The target is a glutathione S-transferase from Hyphomicrobiales.

Target sequence: MYQAVGAPGSRLTRVLWMLEELGEPYEIVKAKQHSETMRRYNPSGKMPALVDGDFVLTDSAAICTYLSKKHAEKGFGPEPGLRGEAEMEAWMQFAQSELEAPLWNKLRHKFILPETYRADVSAATAHDFANEVKALEAKLGGRTYALGDRFSAADVILGHCGQWARGGKFAVESDEVNAYFERVLGRPALARAREREKETAAA

Starting nanobody, numbered sequentially along the chain: QVQLVESGGGLVQPGGRLRLSCAASGFTFDDALMQWYRQSPGTERELVAAIFMNGLFTDYGDSVKGRFTISRDNAKTTVYLEMNSLKPEDTATYYCSAGYGTKDYWGRGTQVTVSS

All structures and binding effects described here came from computation, not from measurement.

## Trial 1: L56H

With L56H in place, predicted binding fell. In the starting nanobody, L56 of CDR2 rested against A7 and S10, in a loop near the target's N-terminus. Histidine gave up both contacts and lay against the target's M47 instead. A flat, polar ring was probably a poorer match for this loop than a flexible aliphatic side chain, so leucine stayed.

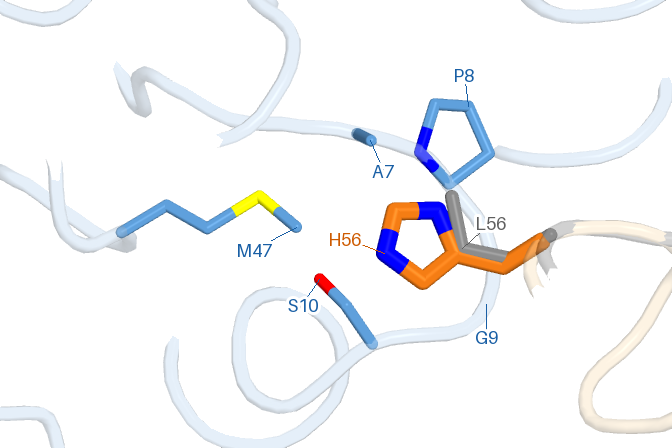
L56H beside target residues A7, P8, G9, S10 and M47, with the old side chain gray, the new one orange and the target's residues blue. Dashes in these pictures mark polar contacts in a single prediction; the text counts only contacts that most of the models share.

## Trial 2: L56P and G101M

When L56P and G101M were engineered into the starting design, the model described a looser partner for the target. Proline only grazed the target loop from P8 to S10, along with I112. In CDR3, G101 had made little contact, whereas methionine lay against the target's R166 and formed a hydrogen bond with it, backbone to backbone.

Other contacts shifted too. The binder's D31 gained a salt bridge to R166 and a backbone hydrogen bond to G167, and its M53 reached Q163. However, the binder's L33 lost its own backbone bond to G167, A50 left F111, and F52 left G168. The new contacts apparently did not repay the losses, though neither substitution could be blamed alone. Both were dropped.

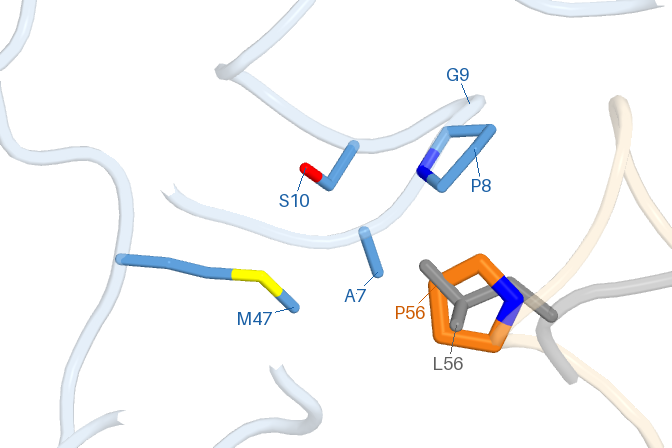
L56P with target residues A7, P8, G9, S10 and M47.

## Trial 3: A32V and G99L

A32V and G99L were evaluated together, and the prediction was strongly unfavorable. In CDR1, valine skimmed the target's G167 much as alanine had. In CDR3, leucine settled against the target's K169, which glycine had only brushed.

These contacts did not explain so large a decline. One possibility is that the bigger side chains crowded the nanobody's own loops, or that position 99 needed the backbone freedom of glycine. The starting design remained the best so far.

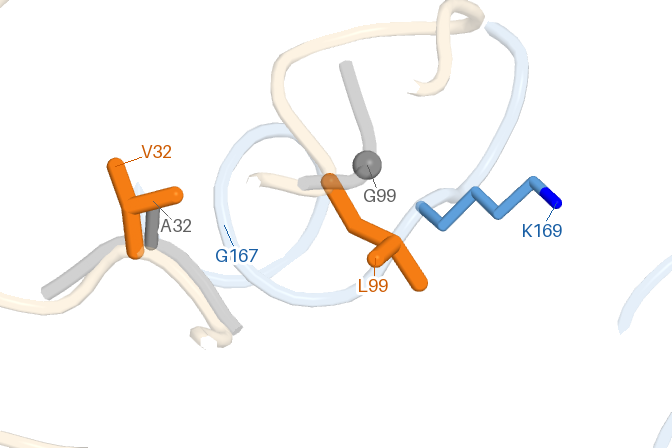
G99L and A32V with target residues G167 and K169.

## Trial 4: Y100L

Incorporating Y100L left predicted affinity about where it had been. The CDR3 tyrosine had leaned on the target's R166, while leucine made only glancing contact with R166 and K169. Elsewhere, the binder's L56 picked up the target's G9. Aromatic rings often pair well with arginine, but this one seemed to contribute little. With no clear gain, the substitution was not kept.

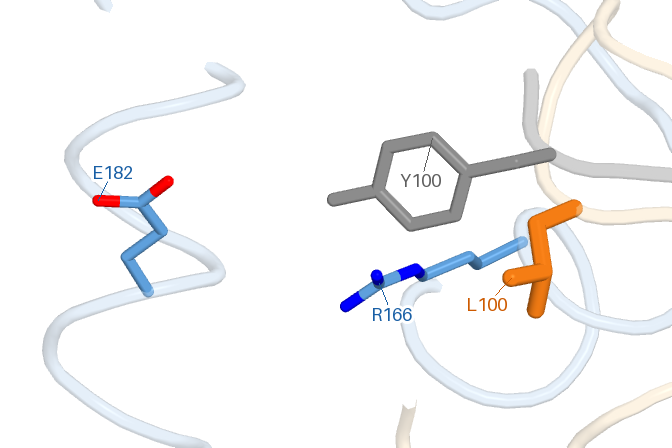
Y100L with target residues R166 and E182.

## Trial 5: A32Y

Next came A32Y, which sharply lowered predicted affinity relative to the best design so far. Alanine had sat at the edge of the target's G167. With tyrosine, the nanobody could not be placed reliably on the target, so there were no new contacts to interpret.

This single substitution showed that a residue with little direct contact can still matter greatly. Position 32 may have had room only for a small side chain, which would also fit the result with valine. Alanine was retained.

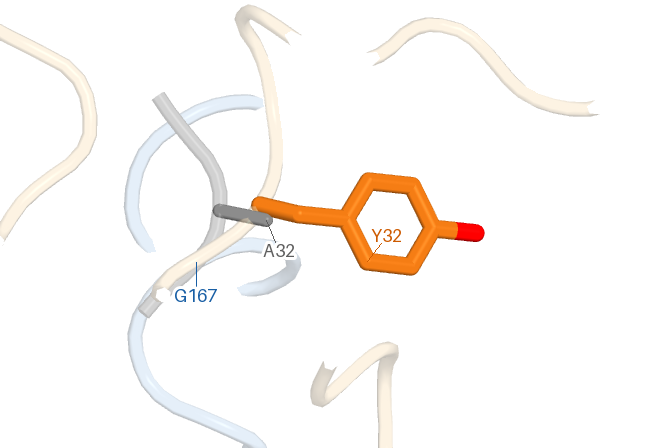
A32Y with target residue G167.

## Trial 6: D30E and Y100E

With D30E and Y100E in place, predicted binding stayed roughly level. At CDR1 position 30, glutamate preserved the salt bridge that aspartate had made with the target's K198, suggesting that either acid could reach the flexible lysine. At position 100, glutamate lay along the target's R166 as tyrosine had, without forming a salt bridge despite the opposite charges. The pair was set aside.

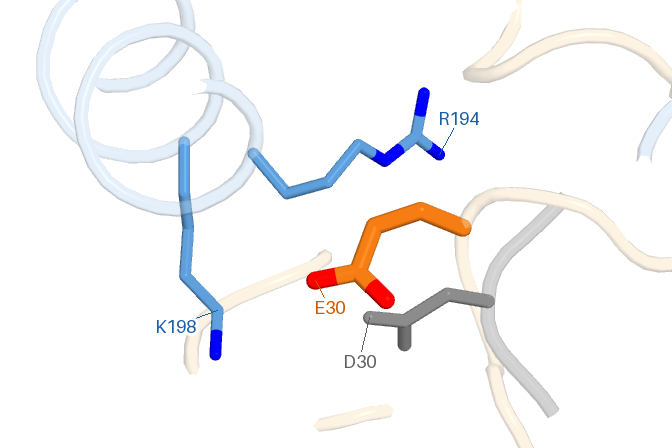
D30E with target residues R194 and K198.

## Trial 7: G101I

Once G101I was built in, the nanobody was expected to hold the target less tightly. Glycine had lightly touched the target's R166, K169 and F170. Isoleucine pressed against R166 and made a backbone hydrogen bond to it, as methionine had in trial 2.

Both variants gained contact and still fared worse, so the contacts alone gave no explanation. Glycine can adopt backbone angles that are costly for other residues, and CDR3 may have relied on that. G101 stayed.

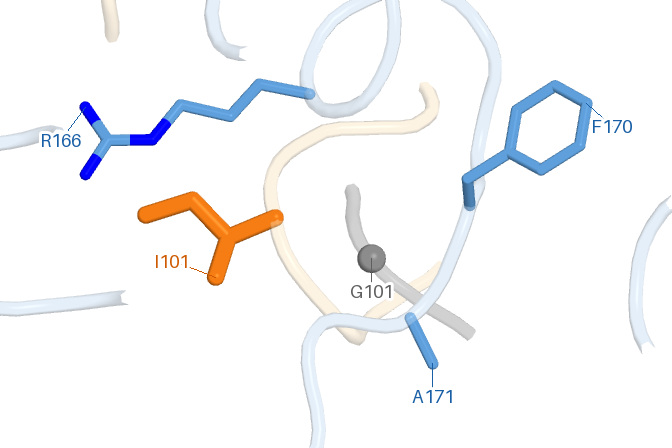
G101I with target residues R166, F170 and A171.

## Trial 8: T102P

T102P was assessed for its effect on binding, and the computed verdict was favorable. Threonine and proline both rested on A171 in a target loop, so the gain did not come from a new partner. Proline restricts the backbone and may have helped hold CDR3 in its bound shape, while offering a nonpolar ring to the alanine's methyl group. The T102P variant became the best design so far.

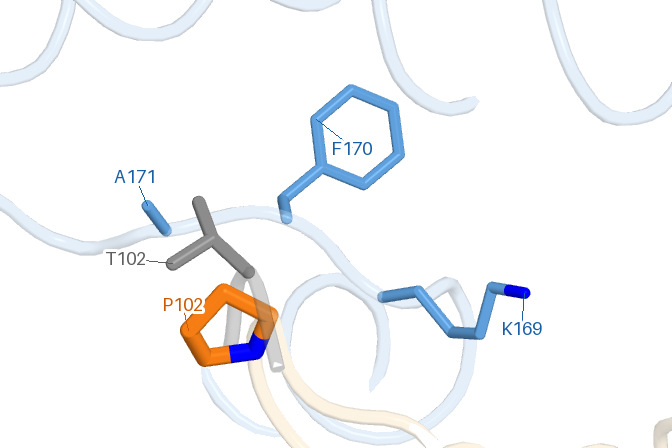
T102P with target residues K169, F170 and A171.

## Trial 9: L56I

Adding L56I to the T102P design did not appreciably alter modelled affinity. Isoleucine kept leucine's contacts with the target's A7 and S10. Unlike histidine and proline, it matched leucine in both size and aliphatic character, which was probably what this site needed. Leucine was carried forward.

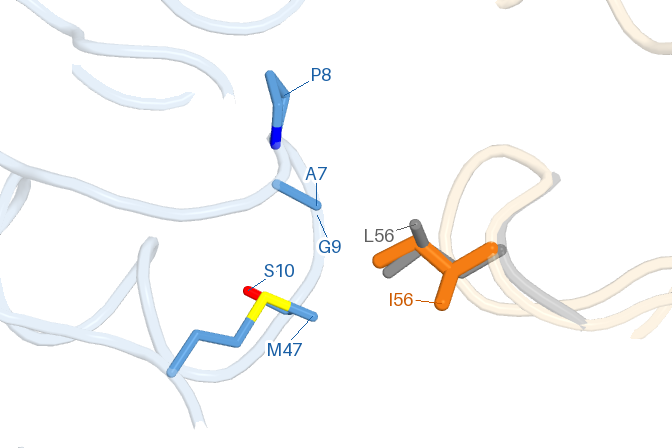
L56I with target residues A7, P8, G9, S10 and M47.

## Trial 10: D31S and L56V

The next pair was D31S and L56V, and predicted affinity dropped below that of the best design so far. In CDR1, serine kept the contact that D31 had with the target's Q163 but lost the salt bridge to R194. The shorter valine still met the target's S10 but no longer reached A7.

The binder's Q35 gained a hydrogen bond to K110, and its D59 was no longer close to the like charge of the target's E115, but these changes evidently did not compensate. The missing charge, the shorter reach or both could have caused the decline. Neither substitution was kept.

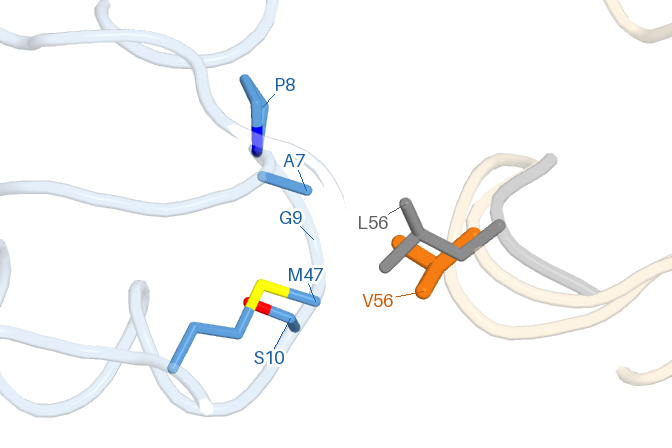
L56V with target residues A7, P8, G9, S10 and M47.

## Trial 11: N54F and F57Y

With N54F and F57Y in CDR2, predicted binding rose. N54 had scarcely met the target's P8, G9 and A201. Phenylalanine lay firmly against all of them and extended to R194, E197 and K198, spanning the N-terminal loop and a helix near the C-terminus. Those charged residues have aliphatic stems that can support an aromatic ring.

Tyrosine at position 57 kept phenylalanine's contacts with the target's hydrophobic L107, F111 and I112. The added packing at position 54 was a plausible source of the gain, but the substitutions were not tested separately. Both joined T102P in the best design so far.

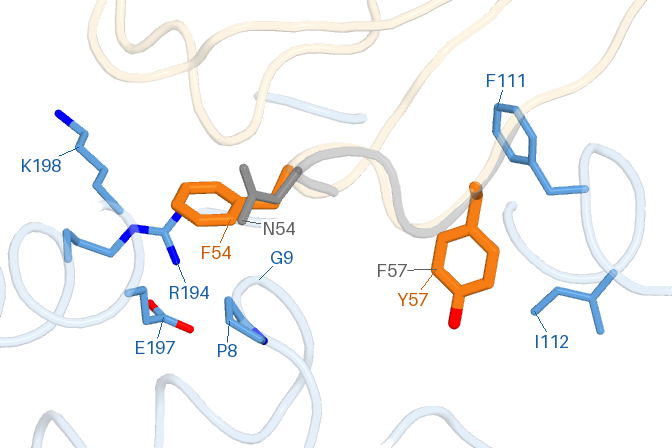
N54F and F57Y with target residues P8, G9, F111, I112, R194, E197 and K198.

## Trial 12: A32H and Y57L

Engineering in A32H and Y57L produced a much looser partner in the prediction. No dependable bound arrangement emerged, so the new contacts were unknown. Histidine replaced the small alanine near the target's G167, and leucine removed the aromatic ring that had covered L107, F111 and I112.

The result resembled that of A32Y, so bulk at position 32 might have been enough to cause it. The effect of Y57L itself remained unresolved, and both substitutions were discarded.

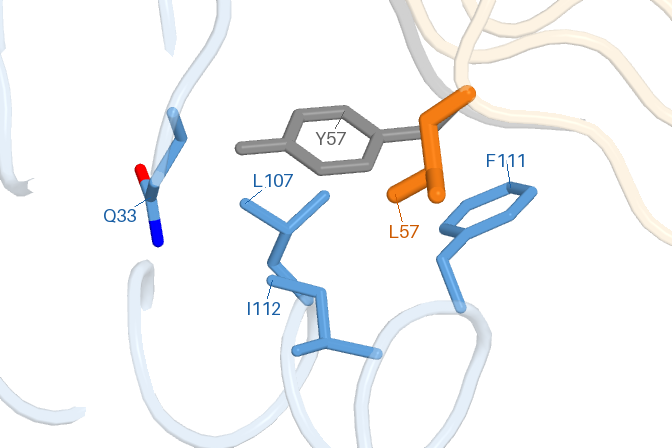
Y57L, with the variant laid onto the earlier design's pose, beside target residues Q33, L107, F111 and I112.

## Trial 13: M53G

M53G was evaluated next, and the prediction was essentially neutral. This CDR2 methionine had nestled against the target's L107 and W164, whereas glycine only brushed P8 and G9. Removing a hydrophobic side chain usually has a cost, and the contacts did not show why it had so little here. The binder's F52, which met the same leucine and tryptophan, may have supplied most of the useful packing. Methionine was left in place.

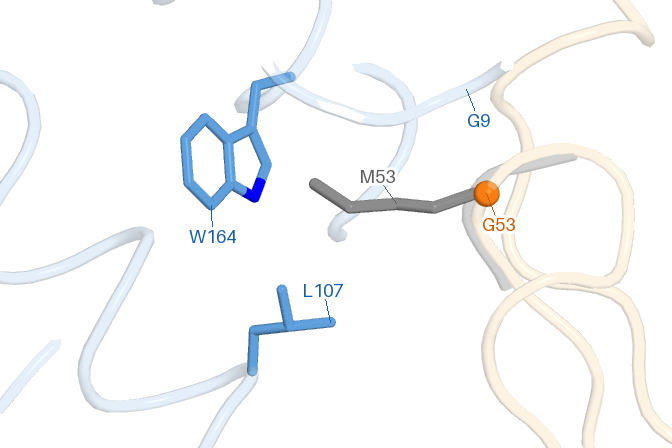
M53G with target residues G9, L107 and W164.

## Trial 14: Y100E and K103Q

Incorporating Y100E and K103Q boosted predicted affinity. The contacts hardly changed: glutamate lay against the target's R166 as tyrosine had, and glutamine stayed on the fringe of K169 as lysine had.

Together, the substitutions made CDR3 more negative beside these basic target residues, so better overall electrostatics was a reasonable inference. Y100E had been part of a neutral pair in trial 6, but its partner and background differed there, so K103Q could not be given sole credit. Both were carried forward.

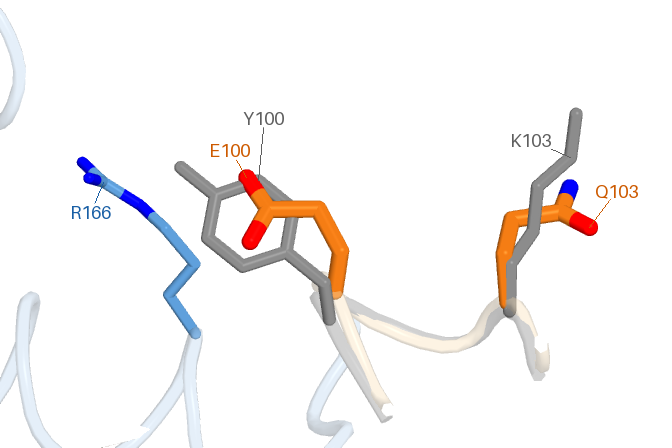
Y100E and K103Q with target residue R166.

## Trial 15: G99A and G101L

With the substitutions G99A and G101L, predicted affinity was far lower than that of the best design so far. Alanine gained contact with the target's K169, as leucine had at this position earlier. G101 had by now formed a backbone hydrogen bond with the target's R166, but L101 kept no consistent contact.

The losses spread: the binder's E100 left R166, P102 left A171, and D31 lost a hydrogen bond to Q163. This suggested that CDR3 had changed shape or position without its glycines, although their separate roles were not resolved. Both glycines were retained.

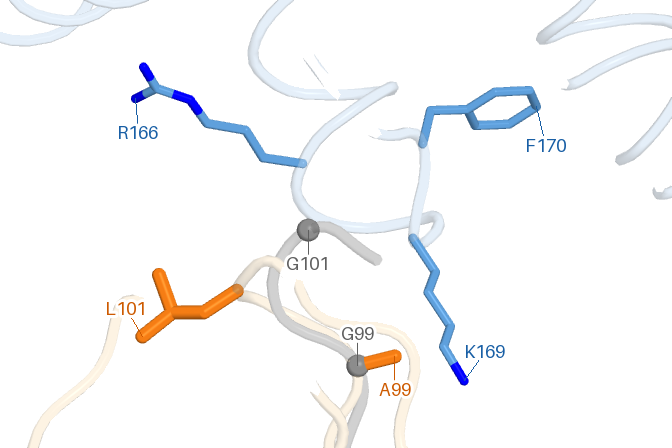
G101L and G99A with target residues R166, K169 and F170.

## The final design

The best design overall came from trial 14 and carried N54F, F57Y, Y100E, T102P and K103Q. It was predicted to bind far better than the starting nanobody, and its interface was modelled with confidence.

Final sequence: QVQLVESGGGLVQPGGRLRLSCAASGFTFDDALMQWYRQSPGTERELVAAIFMFGLYTDYGDSVKGRFTISRDNAKTTVYLEMNSLKPEDTATYYCSAGEGPQDYWGRGTQVTVSS

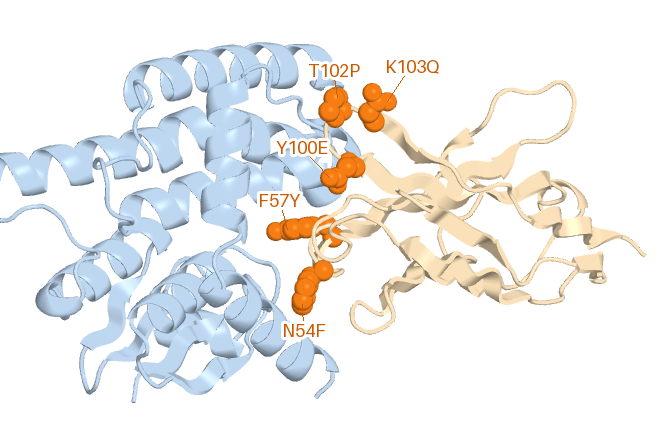
The whole final complex, with the target pale blue, the binder pale orange and the side chains that differ from the start as orange spheres.

## What this target wants from a binder

The predictions favored an aromatic CDR2 over the target's hydrophobic helical surface. The binder's F52 and Y57, helped by L33 and A50, covered the area formed by L107, F111, I112 and W164, although F52, L33 and A50 were never varied. F54 extended the interface toward the target's P8, G9 and the R194 to K198 stretch. Position 56 did best with leucine or isoleucine, while the side chain at 53 appeared dispensable.

Around this core, the modelled interface paired binder acids with target bases: D30 with K198, D31 with R194, D59 with R118 and D104 with K169. The binder's K65 supplied the reverse pairing with E115. In CDR3, the predictions favored proline at 102 and the combination of glutamate at 100 with glutamine at 103.

They argued against histidine at 56, and against proline or valine there or the loss of the acid at 31, although those last changes were tested only in pairs. Above all, they favored keeping A32, G99 and G101 small. Every variant that enlarged one of these residues was predicted to bind worse, even when it made new contacts.